# A minibinder at the strand edge of SecB

The target is the preprotein translocase subunit SecB from an unclassified Balneola, or possibly one domain of it. SecB is known as a bacterial chaperone that keeps proteins unfolded for export.

Target sequence: MEKKLSFGLDSFKVKSFRFDSTEKTIRKDRINFDIQLNIKSKKGERKCTVFFRIEAKHGKQQPISLGVIETETIYNLIGEIPYNEETDSIQLPNDLIVTFVSIGYSTTRGALLVKAQSTILADAPLPIIDPVKLWEHFKNQKSEKKSG

Starting binder, 64 residues: MKDFEKEAKEFEEKVLKENEDGIYYPVLIRIEPGEYLDDKDYELYFAKYLFKDGKLKLLEKFVN

A model of the two together, with the target as the first chain:
Amino acid sequence: MEKKLSFGLDSFKVKSFRFDSTEKTIRKDRINFDIQLNIKSKKGERKCTVFFRIEAKHGKQQPISLGVIETETIYNLIGEIPYNEETDSIQLPNDLIVTFVSIGYSTTRGALLVKAQSTILADAPLPIIDPVKLWEHFKNQKSEKKSG
Amino acid sequence: MKDFEKEAKEFEEKVLKENEDGIYYPVLIRIEPGEYLDDKDYELYFAKYLFKDGKLKLLEKFVN
């Protein structure tokens, strides 16, 4: 459902940052990232919160955590907020969710580079991801009528 | 069973400890160095939950 809904950025916060130093030799090409993403919107609030927890790990068989960053991006919702009476909840358009994730992830990448400046993690930036591909499932859910 | 499934369940439990009514999307992605999300084998756990009146309802789940 296309409603006149816009948004503003309320805040971005680094909730926590941890770097775990190690005596082991760390190779940049062996650093991988686990990306945890949670999006929440609460009835009665005109806000959407995007949470990221990103953990950098070294190795595959017995991965060692190199560190974690947790961030929170909060958006103010402006205008008519879509409401689903069956679930008694707000339902944001998928396009908006993709935008919120994209902004939050890019901001988190920048924050990590700053927080990790004196560490090996400064040499291993977050990978590029395509949030449209990530969220394709929601697009298909809302248009299960095979409009594609 | 892979590490990923265990970690996804742990993250999901952390998200679901929130006791406020709302919609929640716990998502876990694992990407190896040099990979790109849209054209590689990556591990994805995606879920959508409704929490209302102390009850949790799974609305949708996708695991890659």
């Amino acid at each position: 459902m296309e409603k006149k809904l816009s948004f503003g950025l309320d805040s971005f916060k680094v909730k926590s940052f941890r770097f775990d130093s190690t005596e082991k030799t760390i190779r940049k090409d062996r650093i991988n990232f686990d990306i945890q993403l949670n999006i929440k919107s609460k009835k009665g609030e005109r806000k959407c919160t995007v949470f990221f927890r990103i953990e950098a790990k070294h190795g595959k068989q017995q991965p060692i955590s190199l560190g974690v960053i947790e961030t929170e991006t909060i958006y103010n919702l402006i205008g008519e907020i879509p409401y689903n009476e069956e679930t008694d909840s707000i339902q944001l358009p998928n396009d908006l969710i993709v935008t919120f994730v994209s902004i939050g992830y890019s901001t988190t990448r920048g924050a990590l580079l700053v927080k990790a400046q004196s560490t090996i993690l400064a040499d291993a930036p977050l990978p590029i991801i395509d949030p449209v591909k990530l969220w394709e499932h929601f697009k298909n859910q809302k248009s299960e009528k095979k409009s594609g | 069973m892979k590490d990923f499934e265990k970690e996804a369940k742990e993250f999901e439990e952390k998200v679901l400890k929130e006791n406020e009514d709302g919609i929640y999307y716990p998502v876990l992605i694992r990407i190896e160095p040099g990979e790109y999300l849209d054209d590689k084998d990556y591990e994805l756990y995606f879920a959508k939950y409704l929490f209302k009146d102390g009850k949790l309802k799974l609305l949708e789940k996708f695991v890659n």

The target's site consists of an exposed strand from Ile31 to Lys42, a helix carrying Leu134, Trp135, His137 and Phe138, and loops around Ser89 and Ile128. The binder has a helix and three strands, and its first strand pairs with the target's through backbone hydrogen bonds.

None of these binders has been made or assayed, so every structure and binding effect is a prediction. Each round applies substitutions to the baseline, the best binder so far, and they are carried forward only if the result scores above it.

## The paired strands and their surroundings

Round 1 combines Y25K with F46Y and is predicted to bind worse. In the baseline, binder Tyr25 pairs with target Ile39 and rests against Ile39, Trp135 and Phe138, while binder Phe46 meets target Trp135, His137 and Phe138. The variant cannot be placed reliably. A charged lysine plausibly suits this nonpolar patch poorly, although the round cannot separate the two changes.

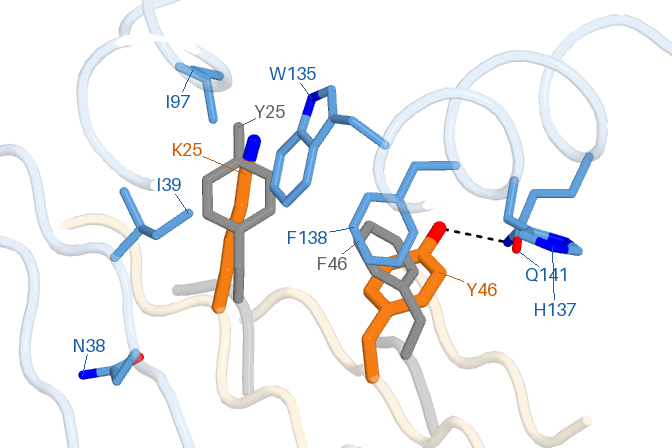
Y25K and F46Y near target Ile39, Trp135 and Phe138, with old side chains in gray, new ones in orange and target residues in blue. In every panel, a dashed line is a polar contact in that particular model; the text goes by what most predictions agree on, which may be fewer bonds.

With D3R and V27I in round 2, predicted affinity is essentially unchanged. Binder position 3 has no persistent target contact in either form. Ile27 keeps valine's backbone bond to target Leu37 and its packing against Leu37 and Trp135. Both side chains are β-branched and favor strands, and the extra carbon appears to fit without adding anything.

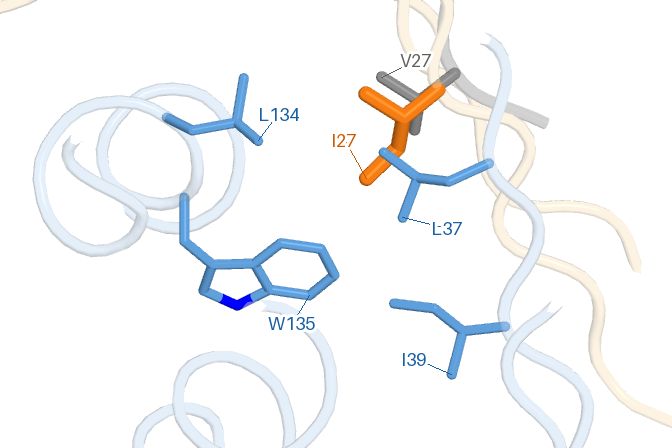
V27I beside target Leu37, Ile39, Leu134 and Trp135.

Round 3, I29R with F46L, scores below the baseline. Binder Ile29 pairs with target Ile35 and leans on Leu134, so arginine would bring a charge into hydrocarbon surroundings. Leucine at 46 also removes the ring facing the target helix. Either could be responsible, and the model gives no dependable arrangement to inspect.

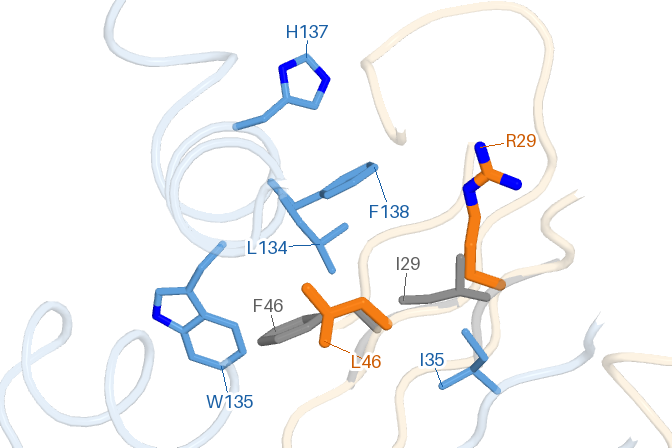
I29R and F46L with target Ile35, Leu134, Trp135 and Phe138.

E7S and E20I, in round 4, leave the score about level. Binder Glu7 gives up a salt bridge to target Lys57 but also escapes the like charge of Asp34. Binder Glu20 similarly loses both its bridge to target Lys42 and its proximity to Glu45, and the new isoleucine only grazes Lys40. Lost attraction and relieved repulsion may roughly cancel.

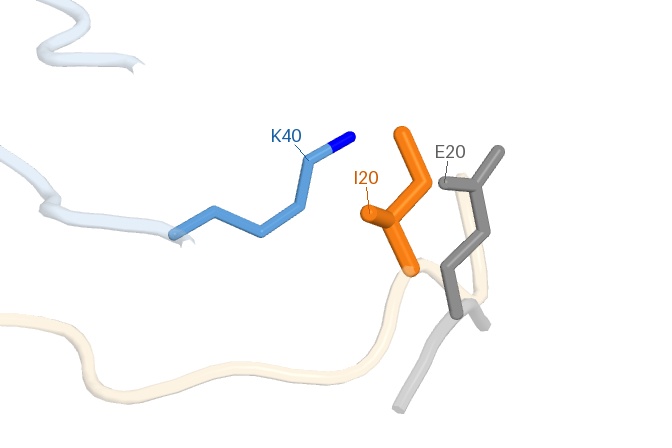
E20I near target Lys40, with the old binder laid onto the new pose.

Round 5 introduces E35I and K48S, and the design is predicted to bind about as well as before. Binder position 35 makes no lasting contact as either residue. Shortening binder Lys48 to serine removes only a glancing touch on target Phe138, so both positions seem peripheral.

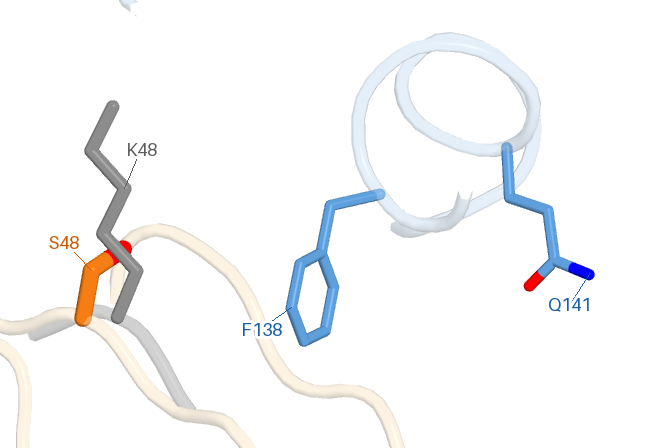
K48S near target Phe138 and Gln141.

## The target helix and the flanks of the strand

F11L and D38W make round 6, which scores on a par with the baseline. Phe11, on the binder helix, lies against target Gln36 and Leu37, whereas leucine scarcely reaches Gln36. Binder Trp38 finds target Ile128, Asp130 and Lys133, where aspartate had no steady partner. The gain may offset the loss, or neither may matter much.

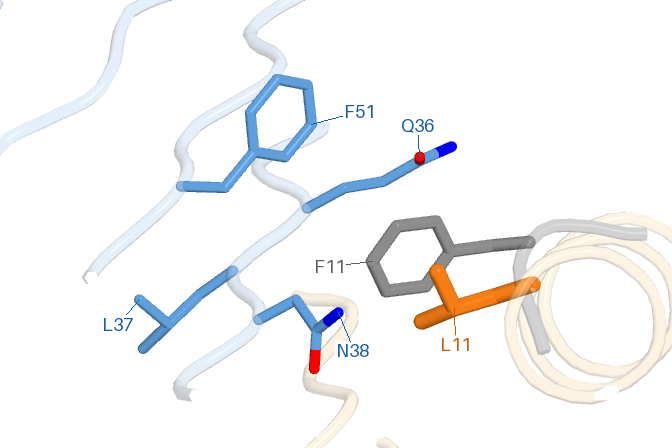
F11L opposite target Gln36, Leu37 and Asn38.

In round 7, L44V with F46Y produces no clear shift in predicted affinity. Binder Val44 settles against target Leu134 and Phe138, where leucine only brushed Leu134. Binder Tyr46 keeps Trp135 and Phe138 but loses His137. Tyrosine is thus acceptable here, at least alongside Val44, which points to Y25K as the likelier liability in round 1.

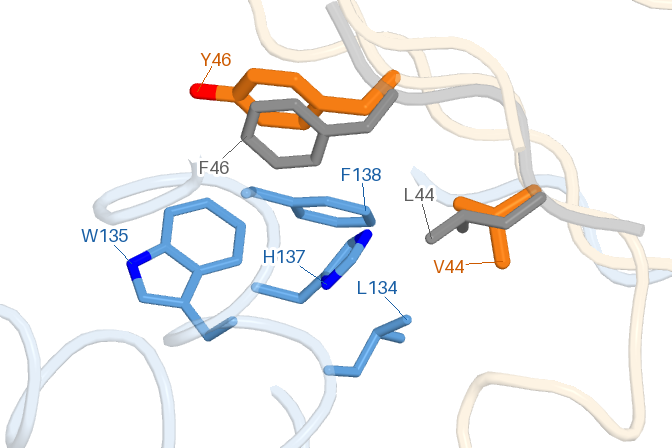
F46Y and L44V against target Leu134, Trp135, His137 and Phe138.

Round 8 tries Y36L and E60Q, and the score holds roughly steady. Binder Leu36 keeps little of tyrosine's contact with target Ile128. Binder Gln60 drops glutamate's hydrogen bond to target His137 and just skims Phe138 and Gln141. Neither original contact appears essential.

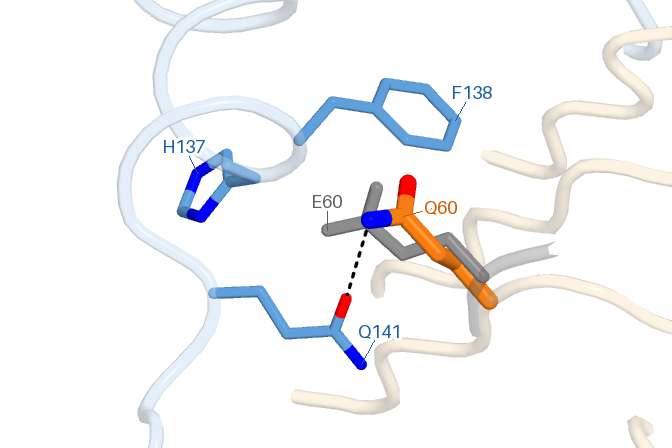
E60Q near target His137, Phe138 and Gln141.

Predicted affinity falls in round 9, with D38S and F46D. No trustworthy complex emerges. Binder Asp38 has no steady contact to lose, so suspicion rests on position 46, where a small carboxylate replaces the ring covering target Trp135 and Phe138. Burying that charge would cost it its water with little in return.

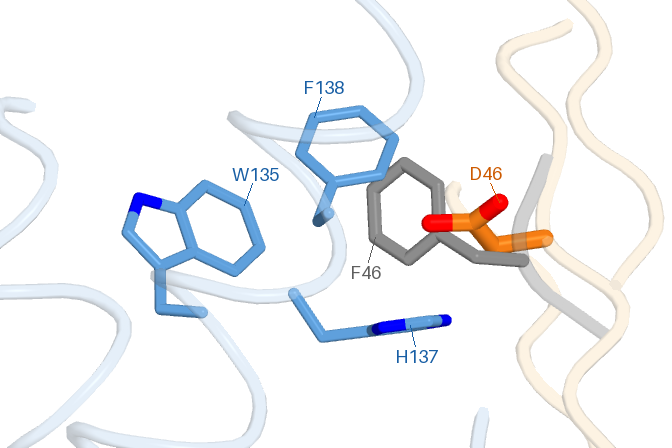
F46D facing target Trp135, His137 and Phe138.

## The middle of the strand and the binder's loops

Round 10 pairs P26N with K57I and is predicted to bind far better. Binder Pro26 makes only light contact with target Leu37 and Asn38, whereas Asn26 hydrogen-bonds to Gln36 and Asn38. An amide suits these partners because it both donates and accepts hydrogen bonds, and removing proline may also let the strand take a more regular shape.

Further along, binder Asp21 gains a backbone bond with target Lys43, extending the pairing, and binder Phe11 shifts onto target Asn38. Binder position 57 has no steady contact before or after, so P26N is the likelier cause, though it is not tested alone. Both substitutions enter the baseline.

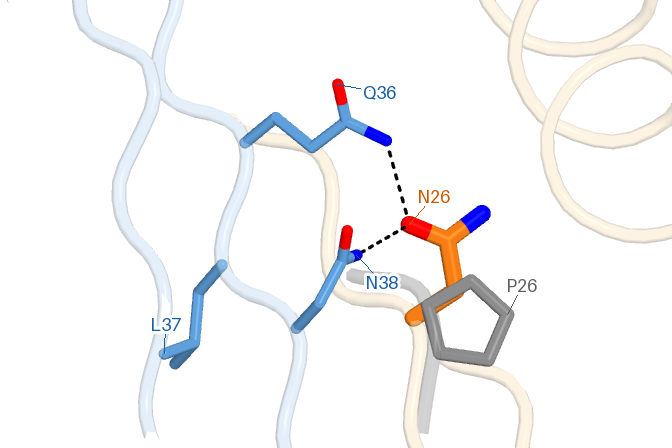
P26N across from target Gln36, Leu37 and Asn38.

E32G and F62H, in round 11, score about the same as the new baseline. Glycine removes binder Glu32's salt bridge with target Lys60. Binder His62 retains phenylalanine's contact with target Phe138 but not with His137. Salt bridges exposed to water often contribute little, and a smaller ring seems sufficient at 62.

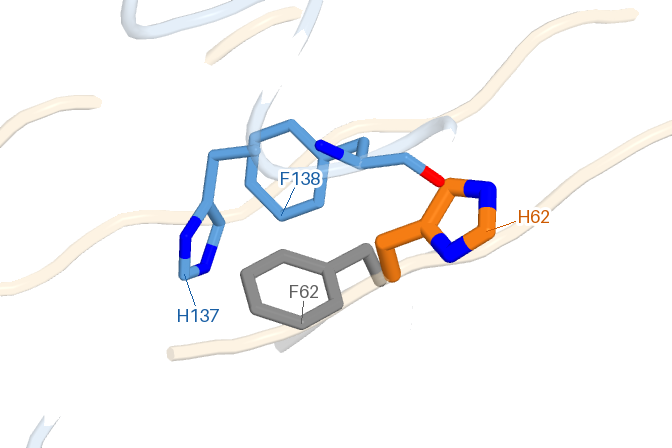
F62H beside target His137 and Phe138.

The round 12 design, with L37S and D39P, is superior by the score. Binder position 37 gives up leucine's contact with target Ile129, and serine only brushes Lys133. Binder Asp39 hardly meets the target helix, but Pro39 nestles against Lys133, Leu134 and His137. Binder Val27 also gains target Phe138, and binder Asn64 hydrogen-bonds to His137. Proline's nonpolar ring may both fit the helix surface and stiffen the loop, but the credit belongs to the pair, which is carried forward.

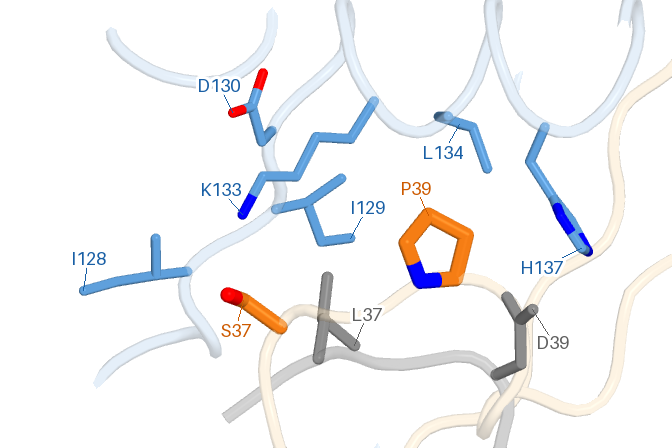
D39P and L37S near target Ile129, Lys133, Leu134 and His137.

Round 13 brings E20D and K40F, and predicted affinity falls. Binder Asp20 preserves the salt bridge to target Lys42. Binder Phe40 presses on target His137, which lysine only grazed, while binder Pro39 and Asn64 lose their contacts with that histidine. The ring may displace better interactions, although the shorter acid at 20 could also contribute.

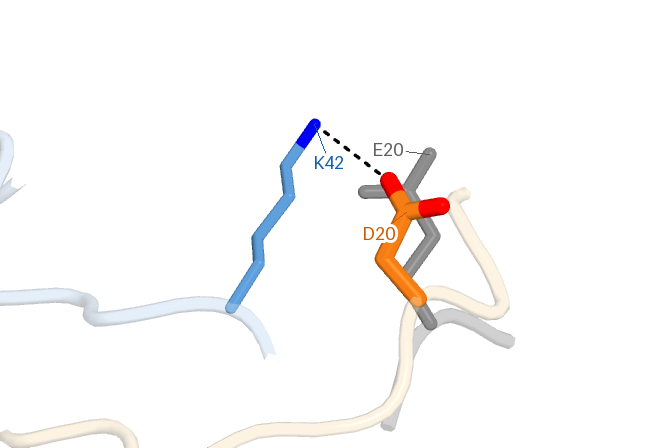
E20D beside target Lys42.

## Along the strand, from Phe33 to Lys43

For E18Q and R30L in round 14, the predicted binding is much the same. Binder position 18 stays at the fringe of target Lys40. Binder Leu30 replaces arginine's salt bridge to target Asp34 with simple packing, suggesting that this charge pair is dispensable.

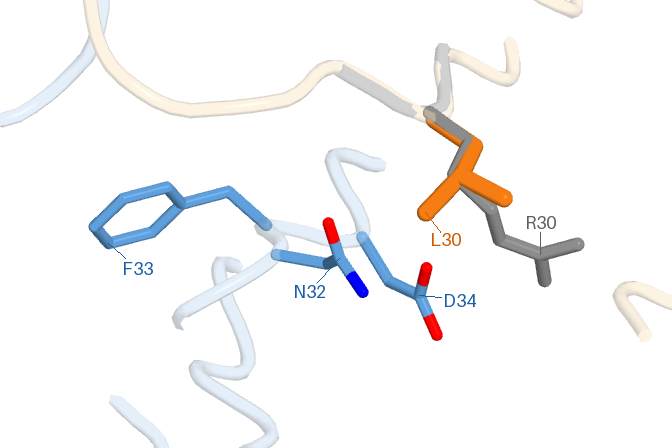
R30L next to target Asn32, Phe33 and Asp34.

V27Y with N64Y, in round 15, scores far below the baseline. Binder Val27 sits within the strand pairing, against target Leu37 and Phe138, and binder Asn64 bonds to target His137. The variant has no reliable placement. Since isoleucine is tolerated at 27, tyrosine may simply be too large, prying the strands apart, though a cost from N64Y cannot be excluded.

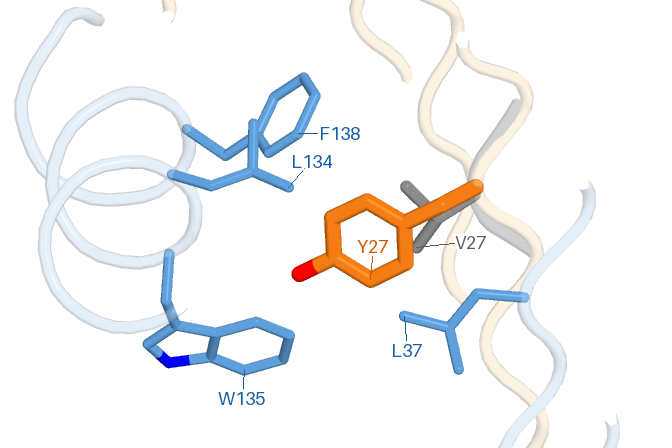
V27Y among target Leu37, Leu134, Trp135 and Phe138.

Round 16, with I23V and E60T, is neither superior nor inferior by the score. Binder Val23 keeps the backbone bond with target Ser41 but loses isoleucine's contact with Ser89. Binder Thr60 just reaches target Lys142, where glutamate by now has no steady partner. At 23, the backbone seems to matter more than side-chain length.

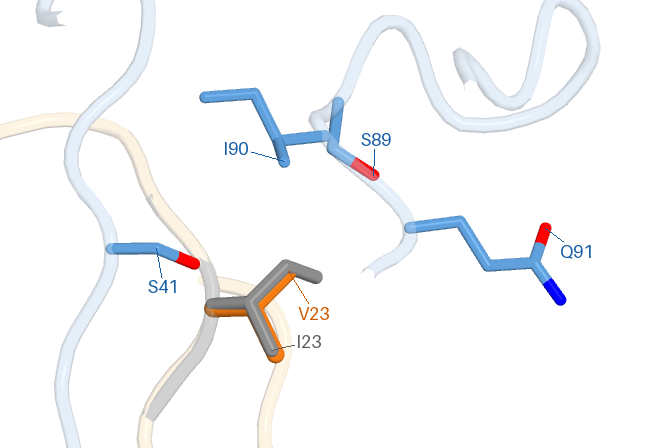
I23V near target Ser41 and Ser89.

Combining F11M and E20D in round 17 gives a design predicted to bind worse. Binder Met11 still rests on target Asn38, and binder Asp20 still bridges to target Lys42. Elsewhere, binder Asn26 loses its bond to target Gln36, and binder Asp21 its packing on target Lys43. Both designs containing E20D score below their baseline, which makes aspartate suspect. The contacts at 20 do not explain this, particularly as round 4 tolerates isoleucine with no bridge at all.

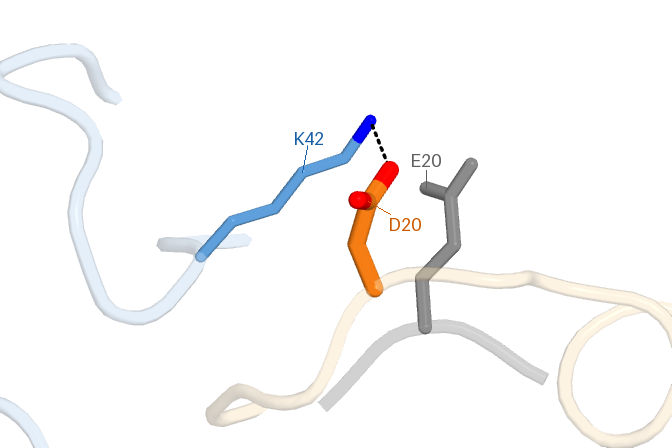
E20D with target Lys42.

Round 18 makes I31L and F62Y, with no appreciable change in predicted affinity. Binder Leu31 keeps the backbone bond to target Phe33 and the packing on Pro127 and Ile129, and adds Ile35. Binder Tyr62 retains target His137, Phe138 and Gln141 and adds a hydrogen bond to His137. These extra contacts bring no evident benefit, perhaps because the original side chains already serve well.

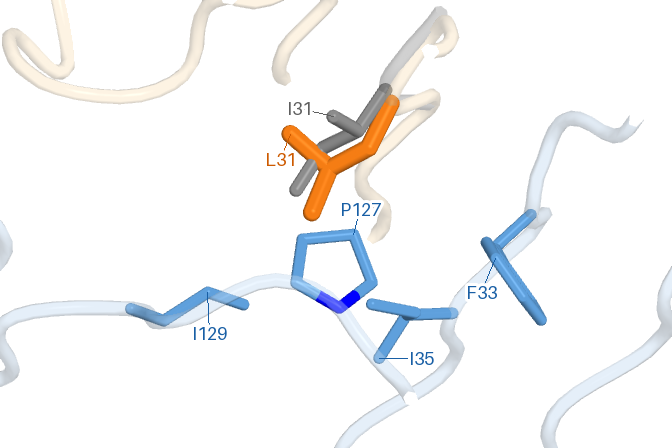
I31L among target Phe33, Ile35, Pro127 and Ile129.

## The whole interface

The best design comes from round 12 and carries P26N, L37S, D39P and K57I. It is predicted to bind far better than the starting binder, with a confidently modelled interface.

Final binder: MKDFEKEAKEFEEKVLKENEDGIYYNVLIRIEPGEYSDPKDYELYFAKYLFKDGKLILLEKFVN

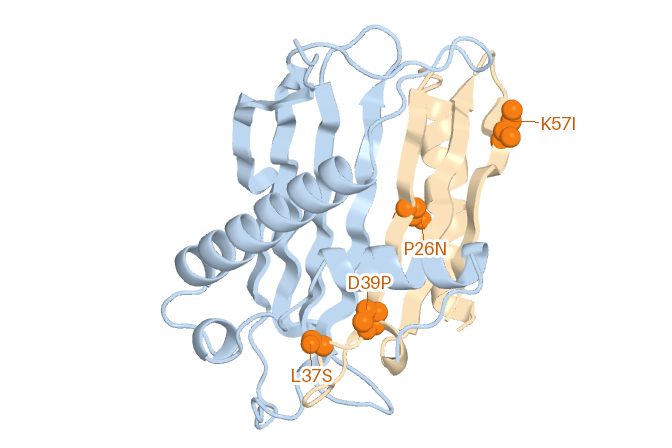
The final complex, with the target in pale blue, the binder in pale orange and side chains that differ from the start as orange spheres.

The predictions favor a continuous strand pairing, in which binder positions 21, 23, 25, 27, 29 and 31 bond to the target backbone from Lys43 to Phe33. Toward the target's nonpolar patch, they favor tyrosine at binder position 25, valine or isoleucine at 27, isoleucine at 29, and isoleucine or leucine at 31. On the other face of the strand, asparagine at 26 matches target Gln36 and Asn38.

Against the target helix, the favored binder has phenylalanine or tyrosine at 46, covering Trp135 and Phe138, and proline at 39, introduced together with Ser37. Position 62 accepts several aromatic rings, and the peripheral salt bridges appear largely optional.

The changes to avoid, each inferred from paired substitutions, are charge at binder positions 25, 29 or 46 and a bulky ring at 27. Aspartate at 20 and phenylalanine at 40 also warrant caution.